Biochemist: A histidine on one helix stands out at this site on a bacterial DsrE/DsrF-like family protein. The binder is a nanobody, numbered sequentially rather than by an antibody scheme.

Target: MKVAYVISSDNSRTILRDMIVPQMEAEGHGADVLGMFFVFDNTYLLLKDTDLGERLQKLHDKTGMIILACDQCVFEREIQDKIIPGASIGCFPVLYGCLENAELDQVITL

Starting nanobody: QVQLVESGGGLVQTGGSLRLSCAASGRTDDLYIMGWFRQAPGKEREFVSSIYVKAGRAFYANSVKGRFTISRDNAKNTVYLQMNSLKAEDTAVYYCAATTTNIVLYFSPEEYDYWGQGTQVTVSS

Co-folded model of the target and the binder:
Amino acid sequence: MKVAYVISSDNSRTILRDMIVPQMEAEGHGADVLGMFFVFDNTYLLLKDTDLGERLQKLHDKTGMIILACDQCVFEREIQDKIIPGASIGCFPVLYGCLENAELDQVITL
Amino acid sequence: QVQLVESGGGLVQTGGSLRLSCAASGRTDDLYIMGWFRQAPGKEREFVSSIYVKAGRAFYANSVKGRFTISRDNAKNTVYLQMNSLKAEDTAVYYCAATTTNIVLYFSPEEYDYWGQGTQVTVSS
């Protein structure tokens, strides 16, 4: 099953840090994660030199998972120069464009 | 400072197969994504397929899904495009492209820094 995650709520950090990311690192998540789209304060999860940010970078390097941060959210928070290099900055049309060619089964909003 | 050289183009009948190669040389350690675009006469260059060089995750234009397969040989810094079940509408010049930075718009030619000279693929009935 091929999925994409929208990371939008306060609880998304805990789900990613404690469940999804460890499962992906252990190759036991059970889904092929094509991408993650980070909005609002969840864009802080993509900061360089943080535990979760660096783990997401490694997963991107290993699997080719698309990591997209909402451009408006990143610019409002002034972190555009501080996010991991494996993340790209864009909005919903960019997300739709990159997933269009990926044979996506489900989008799951967290 | 990356050079890309395509090969493998030619004339083939409808339903036939071809395999394109793109060899990269120069500063290849930084390659992030490589891909294939094509351009038919009088049309704009369009996305065919791309691959993350390290991870091997591939993407395909809807028009080629199930018929074309992109693959990589990182030891040779070469990507391949296996084209099966070729149709007349696949006739075009095929260009290899590469970037040394992460891009999310892998389907957009403007995002790619390096381009080959192209190889002609002609599909006849």

How do they meet?

Structural biologist: The nanobody's Y32 and Y52 touch that histidine, H60, and its R57 forms a salt bridge with target D32. CDR3 runs from target G86 and S88 to the helix bearing V94 and C98. All structures and outcomes here are computed, with a model's assessment of the interface standing in for an assay. Each step makes substitutions in the template, the best nanobody so far.

Biochemist: What does N102R in CDR3 do?

Structural biologist: Predicted binding is much weaker. The asparagine hydrogen-bonds to target S88 and the G86 backbone, while the arginine variant has no reliable placement. A long, charged side chain may not fit there.

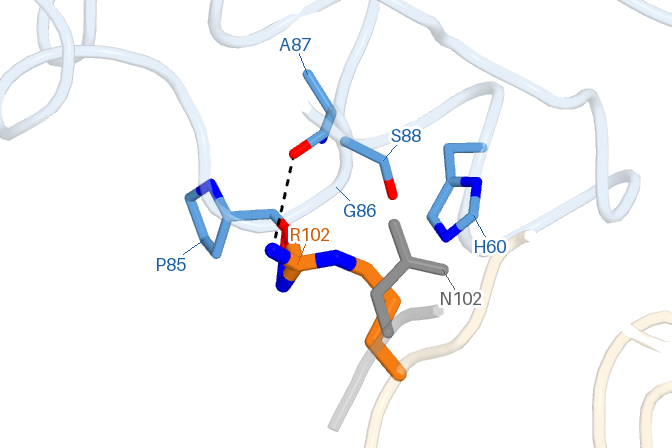
N102R near target G86 and S88, with the old side chain gray, the new one orange and target residues blue. These views use one predicted model apiece and draw its polar contacts as dashes; some don't hold up in repeat predictions, and the text doesn't count them.

Biochemist: And L105T, further along that loop?

Structural biologist: Predicted binding is essentially unchanged. Threonine touches target V94 as leucine does, and the nanobody's V104 picks up target I66. A smaller, more polar residue seems tolerable, but the template keeps leucine.

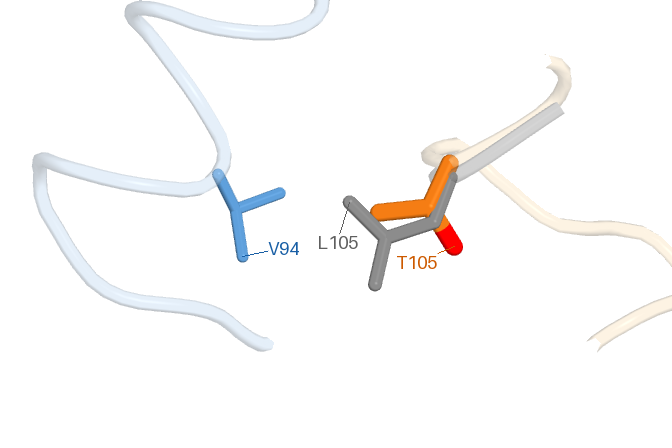
L105T beside target V94.

Biochemist: What about N102Q+Y106I+F107L?

Structural biologist: It is expected to be a far weaker binder, and its position is uncertain. The template's Y106 hydrogen-bonds to the target's C98 backbone and lies against C98 and N101, while F107 covers target G97 and C98. Losing both rings could cost packing, but position 102 changes too.

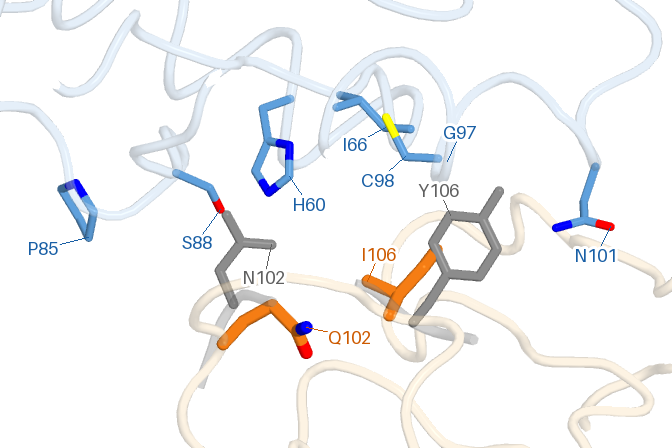
N102Q+Y106I laid onto the template's pose, near target S88, C98 and N101.

Biochemist: How does F59M+N102L fare?

Structural biologist: Predicted binding is far weaker, with no dependable complex. Methionine replaces a CDR2 ring resting on target I66 and A102, and leucine cannot make asparagine's side-chain hydrogen bonds. Either could matter.

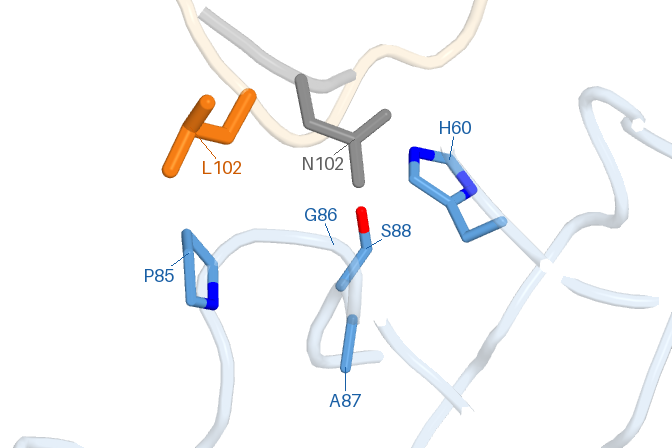
N102L laid onto the template's pose, near target G86 and S88.

Biochemist: And N102G+V104I+F107Q, all in CDR3?

Structural biologist: This should be a much weaker binder, and the model cannot settle its placement. Glycine adds flexibility, isoleucine enlarges a valine nestled against target S88, V94 and C98, and glutamine makes a hydrophobic contact polar. Their effects cannot be separated.

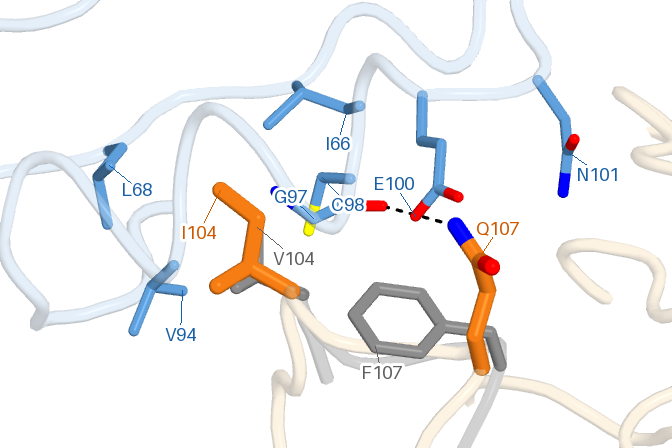
V104I+F107Q near target V94, G97 and C98.

Biochemist: What happens with Y52R+N102P+V104I?

Structural biologist: Predicted binding is much weaker, again without a trustworthy structure. Arginine puts a charge where the CDR2 tyrosine meets target H60 and G64, while proline and isoleucine reshape CDR3. No single substitution can be blamed.

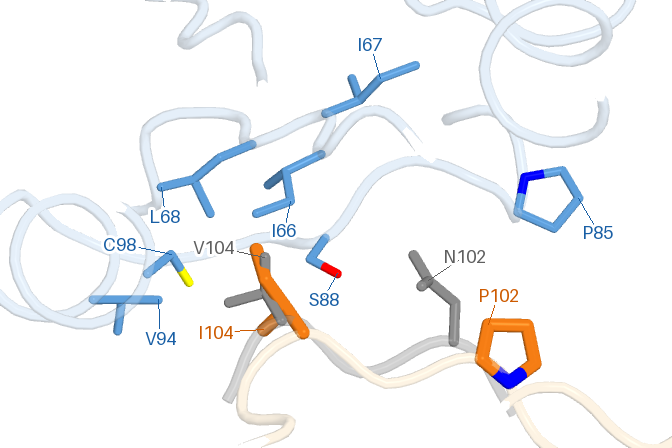
V104I+N102P near target P85, S88 and V94.

Biochemist: And Y32F+N102Q+L105I?

Structural biologist: A far weaker binder is expected, with no clear docking. In CDR1, phenylalanine lacks the hydroxyl that can hydrogen-bond to target H60. Glutamine lengthens the side chain facing target S88, and isoleucine moves the branch beside target V94. The cause stays unresolved.

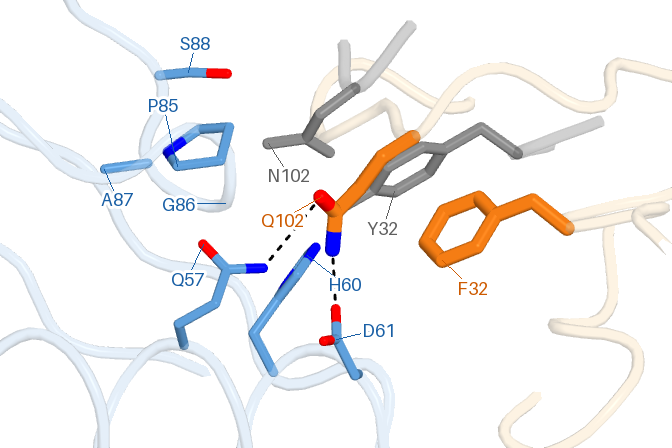
N102Q+Y32F near target H60, G86 and S88.

Biochemist: What does F59V do alone?

Structural biologist: It makes predicted binding much weaker and leaves the arrangement in doubt. Valine is hydrophobic too, but probably too short to replace the ring against target I66 and A102. The template is still the starting nanobody.

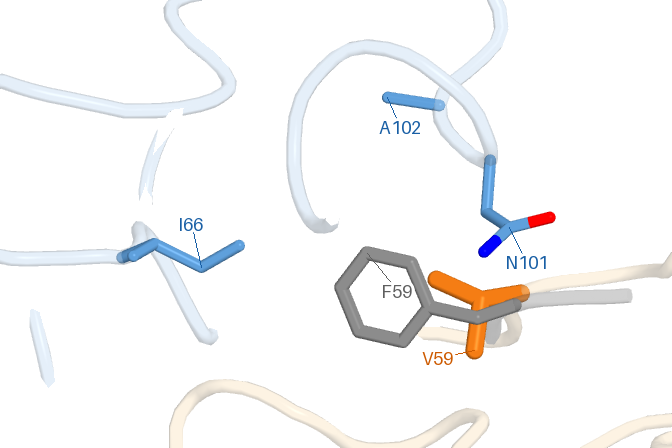
F59V near target I66 and A102.

Biochemist: How about Y52F+Y106W?

Structural biologist: Predicted binding is stronger, and this becomes the template. F52 keeps target G64 but leaves H60. W106 gives up tyrosine's hydrogen bond and spreads over target I66, C98, N101 and A102. The nanobody's V104 trades target V94 for I66, which F59 releases. Its N102 also bonds to the target's P85 backbone, and framework K65 forms a salt bridge with target E103. The broader indole plausibly helps, though neither substitution is isolated.

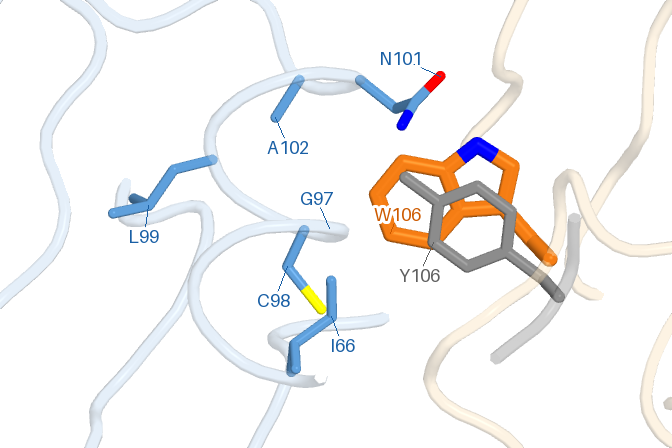
Y106W among target I66, C98, N101 and A102.

Biochemist: And L105F on that template?

Structural biologist: That is expected to be a weaker binder. Leucine rests on target V94, whereas the phenylalanine variant cannot be placed with confidence. Since threonine is tolerated in the starting design, bulk may be the problem.

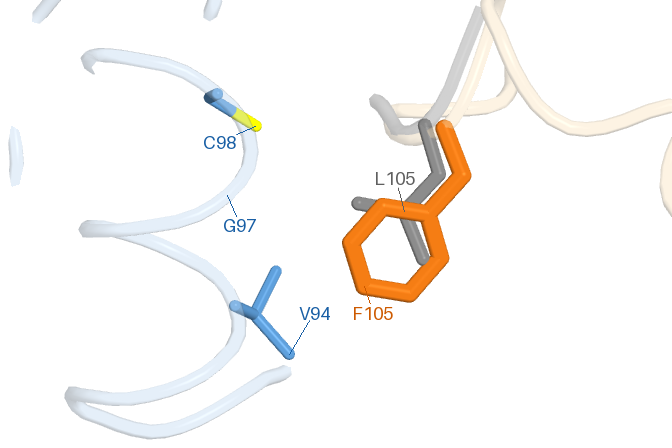
L105F near target V94, G97 and C98.

Biochemist: What about N102P by itself?

Structural biologist: Predicted binding is stronger, so proline joins the template. Asparagine's hydrogen bonds to the target's P85 and G86 backbone disappear, but proline sits against G86 and bonds to S88 through its own backbone. The nanobody's K54 gains a salt bridge with target D61 and F52 reaches target I66, while R57, K65 and V104 each shed a packing contact. Proline may hold the loop in a useful shape. Its earlier showing with Y52R+V104I evidently says little about proline alone.

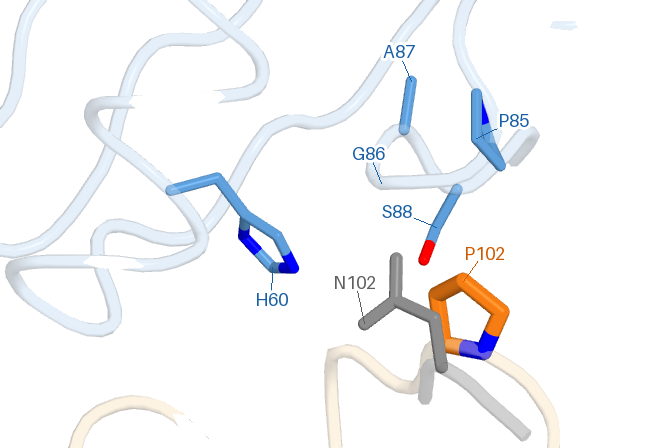
N102P beside target G86 and S88.

Biochemist: What comes of F52H+T99V+T101K?

Structural biologist: A much stronger binder is predicted, and all three carry forward. H52 loses phenylalanine's contact with target I66, keeps G64 and hydrogen-bonds to H60, which suits a small polar ring. The nanobody's positions 99 and 101 make no steady target contact before or after. The new bond is a tempting explanation, but those two could act through CDR3's shape.

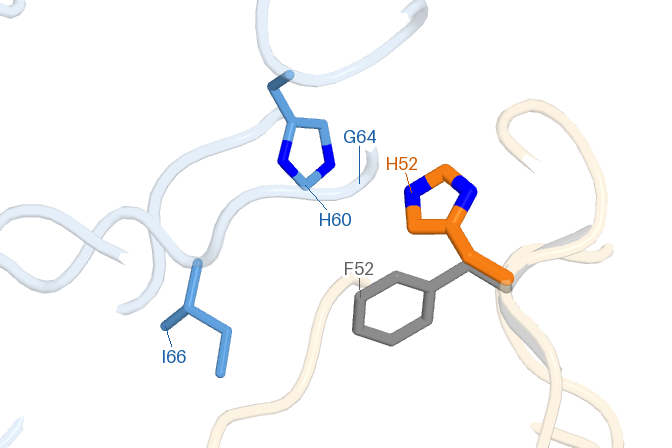
F52H near target H60, G64 and I66.

Biochemist: And P102L?

Structural biologist: Predicted binding is weaker. Leucine touches target G86 and S88, and the nanobody's V104 regains S88, but the backbone hydrogen bond goes. So do the links from H52 to target H60 and from K54 to target D61. Replacing proline seems to disturb the fit as far away as CDR2.

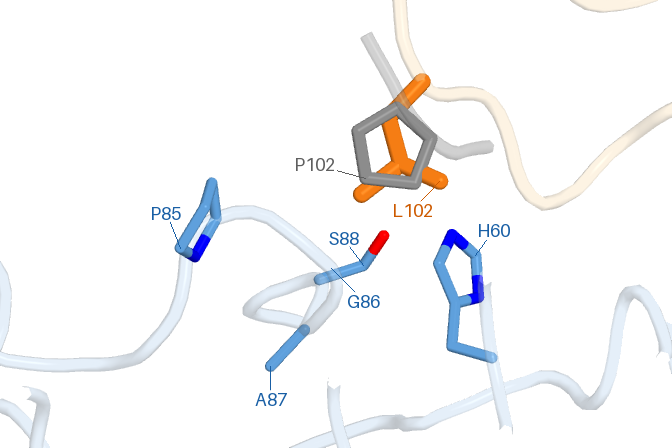
P102L beside target G86 and S88.

Biochemist: How does Y32F+P102L+V104F do?

Structural biologist: It is expected to be a much weaker binder, with no convincing placement. Besides the loss of proline and Y32's hydroxyl, a large ring replaces the valine tucked among target I66, L68, V94 and C98. Crowding is plausible but unproven.

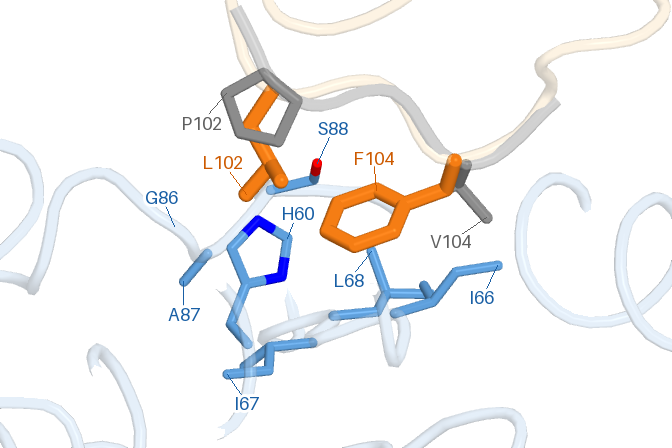
V104F+P102L laid onto the template's pose, near target I66, L68 and S88.

Biochemist: And Y32F+P102N+V104A?

Structural biologist: Predicted binding is far weaker. Asparagine recovers its hydrogen bonds to target P85, G86 and S88, but alanine only grazes valine's hydrophobic patch. F32 still touches target H60, yet neither it nor H52 hydrogen-bonds there, and K54 loses target D61. New contacts from R57 and K65 apparently cannot compensate. The three substitutions may share the cost.

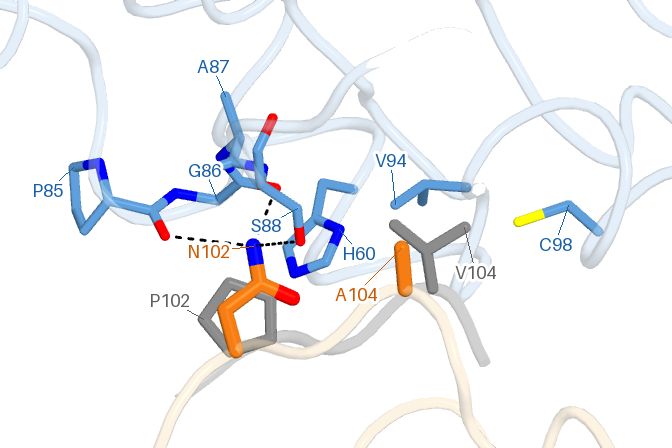
P102N+V104A near target G86, S88, V94 and C98.

Biochemist: What about Y32Q+A55T+P102N?

Structural biologist: Expect a much weaker binder, whose orientation is unresolved. Glutamine removes the ring against target H60, threonine adds bulk where the CDR2 alanine meets target T63, and asparagine undoes proline's constraint. Their separate effects are unknown.

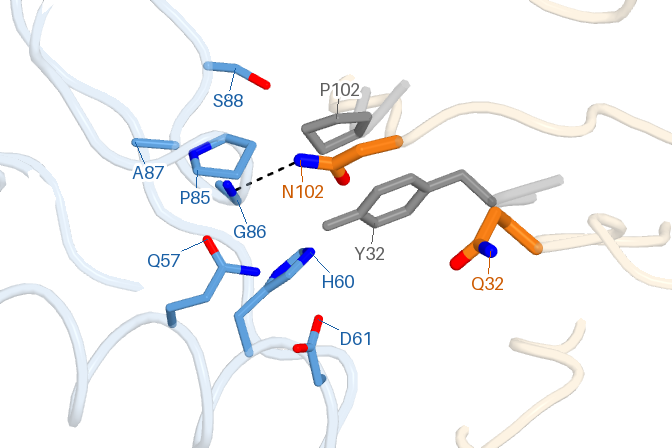
P102N+Y32Q near target H60, G86 and S88.

Biochemist: Which design is best overall?

Structural biologist: The one carrying Y52H+T99V+T101K+N102P+Y106W relative to the start. Its interface is confidently modelled, and its predicted binding is much stronger.

Best design: QVQLVESGGGLVQTGGSLRLSCAASGRTDDLYIMGWFRQAPGKEREFVSSIHVKAGRAFYANSVKGRFTISRDNAKNTVYLQMNSLKAEDTAVYYCAAVTKPIVLWFSPEEYDYWGQGTQVTVSS

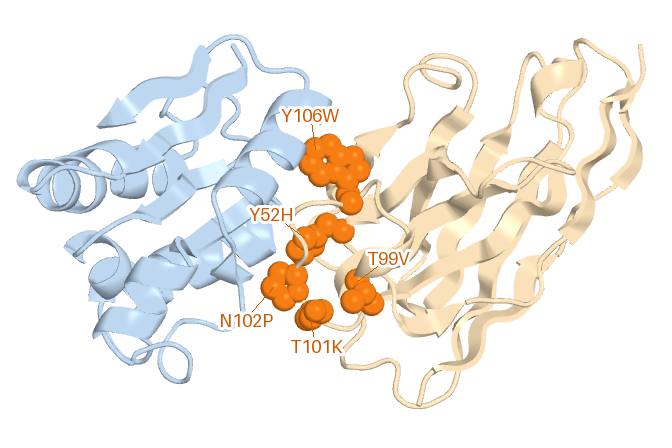
The whole final complex, with the target pale blue, the nanobody pale orange and side chains that differ from the start as orange spheres.

Biochemist: So what does this target want from a binder?

Structural biologist: The predictions favor hydrogen-bonding rings at nanobody positions 32 and 52, tyrosine and histidine, facing target H60. Around them, K54, R57 and K65 pair with the target's acidic D61, D32 and E103, though those three basic residues are never varied. In CDR3 they favor proline at 102 against target G86 and S88, valine at 104 in the hydrophobic patch, a modest side chain at 105, and aromatic W106 and F107 along the helix bearing target G97, C98 and N101. Position 59, which ends up against target L34, does best with its ring.

The clearest things to avoid are arginine or leucine at 102, phenylalanine at 105 and valine at 59. The preferences at 32, 52, 104, 106 and 107 are less certain, because they come only from combined substitutions.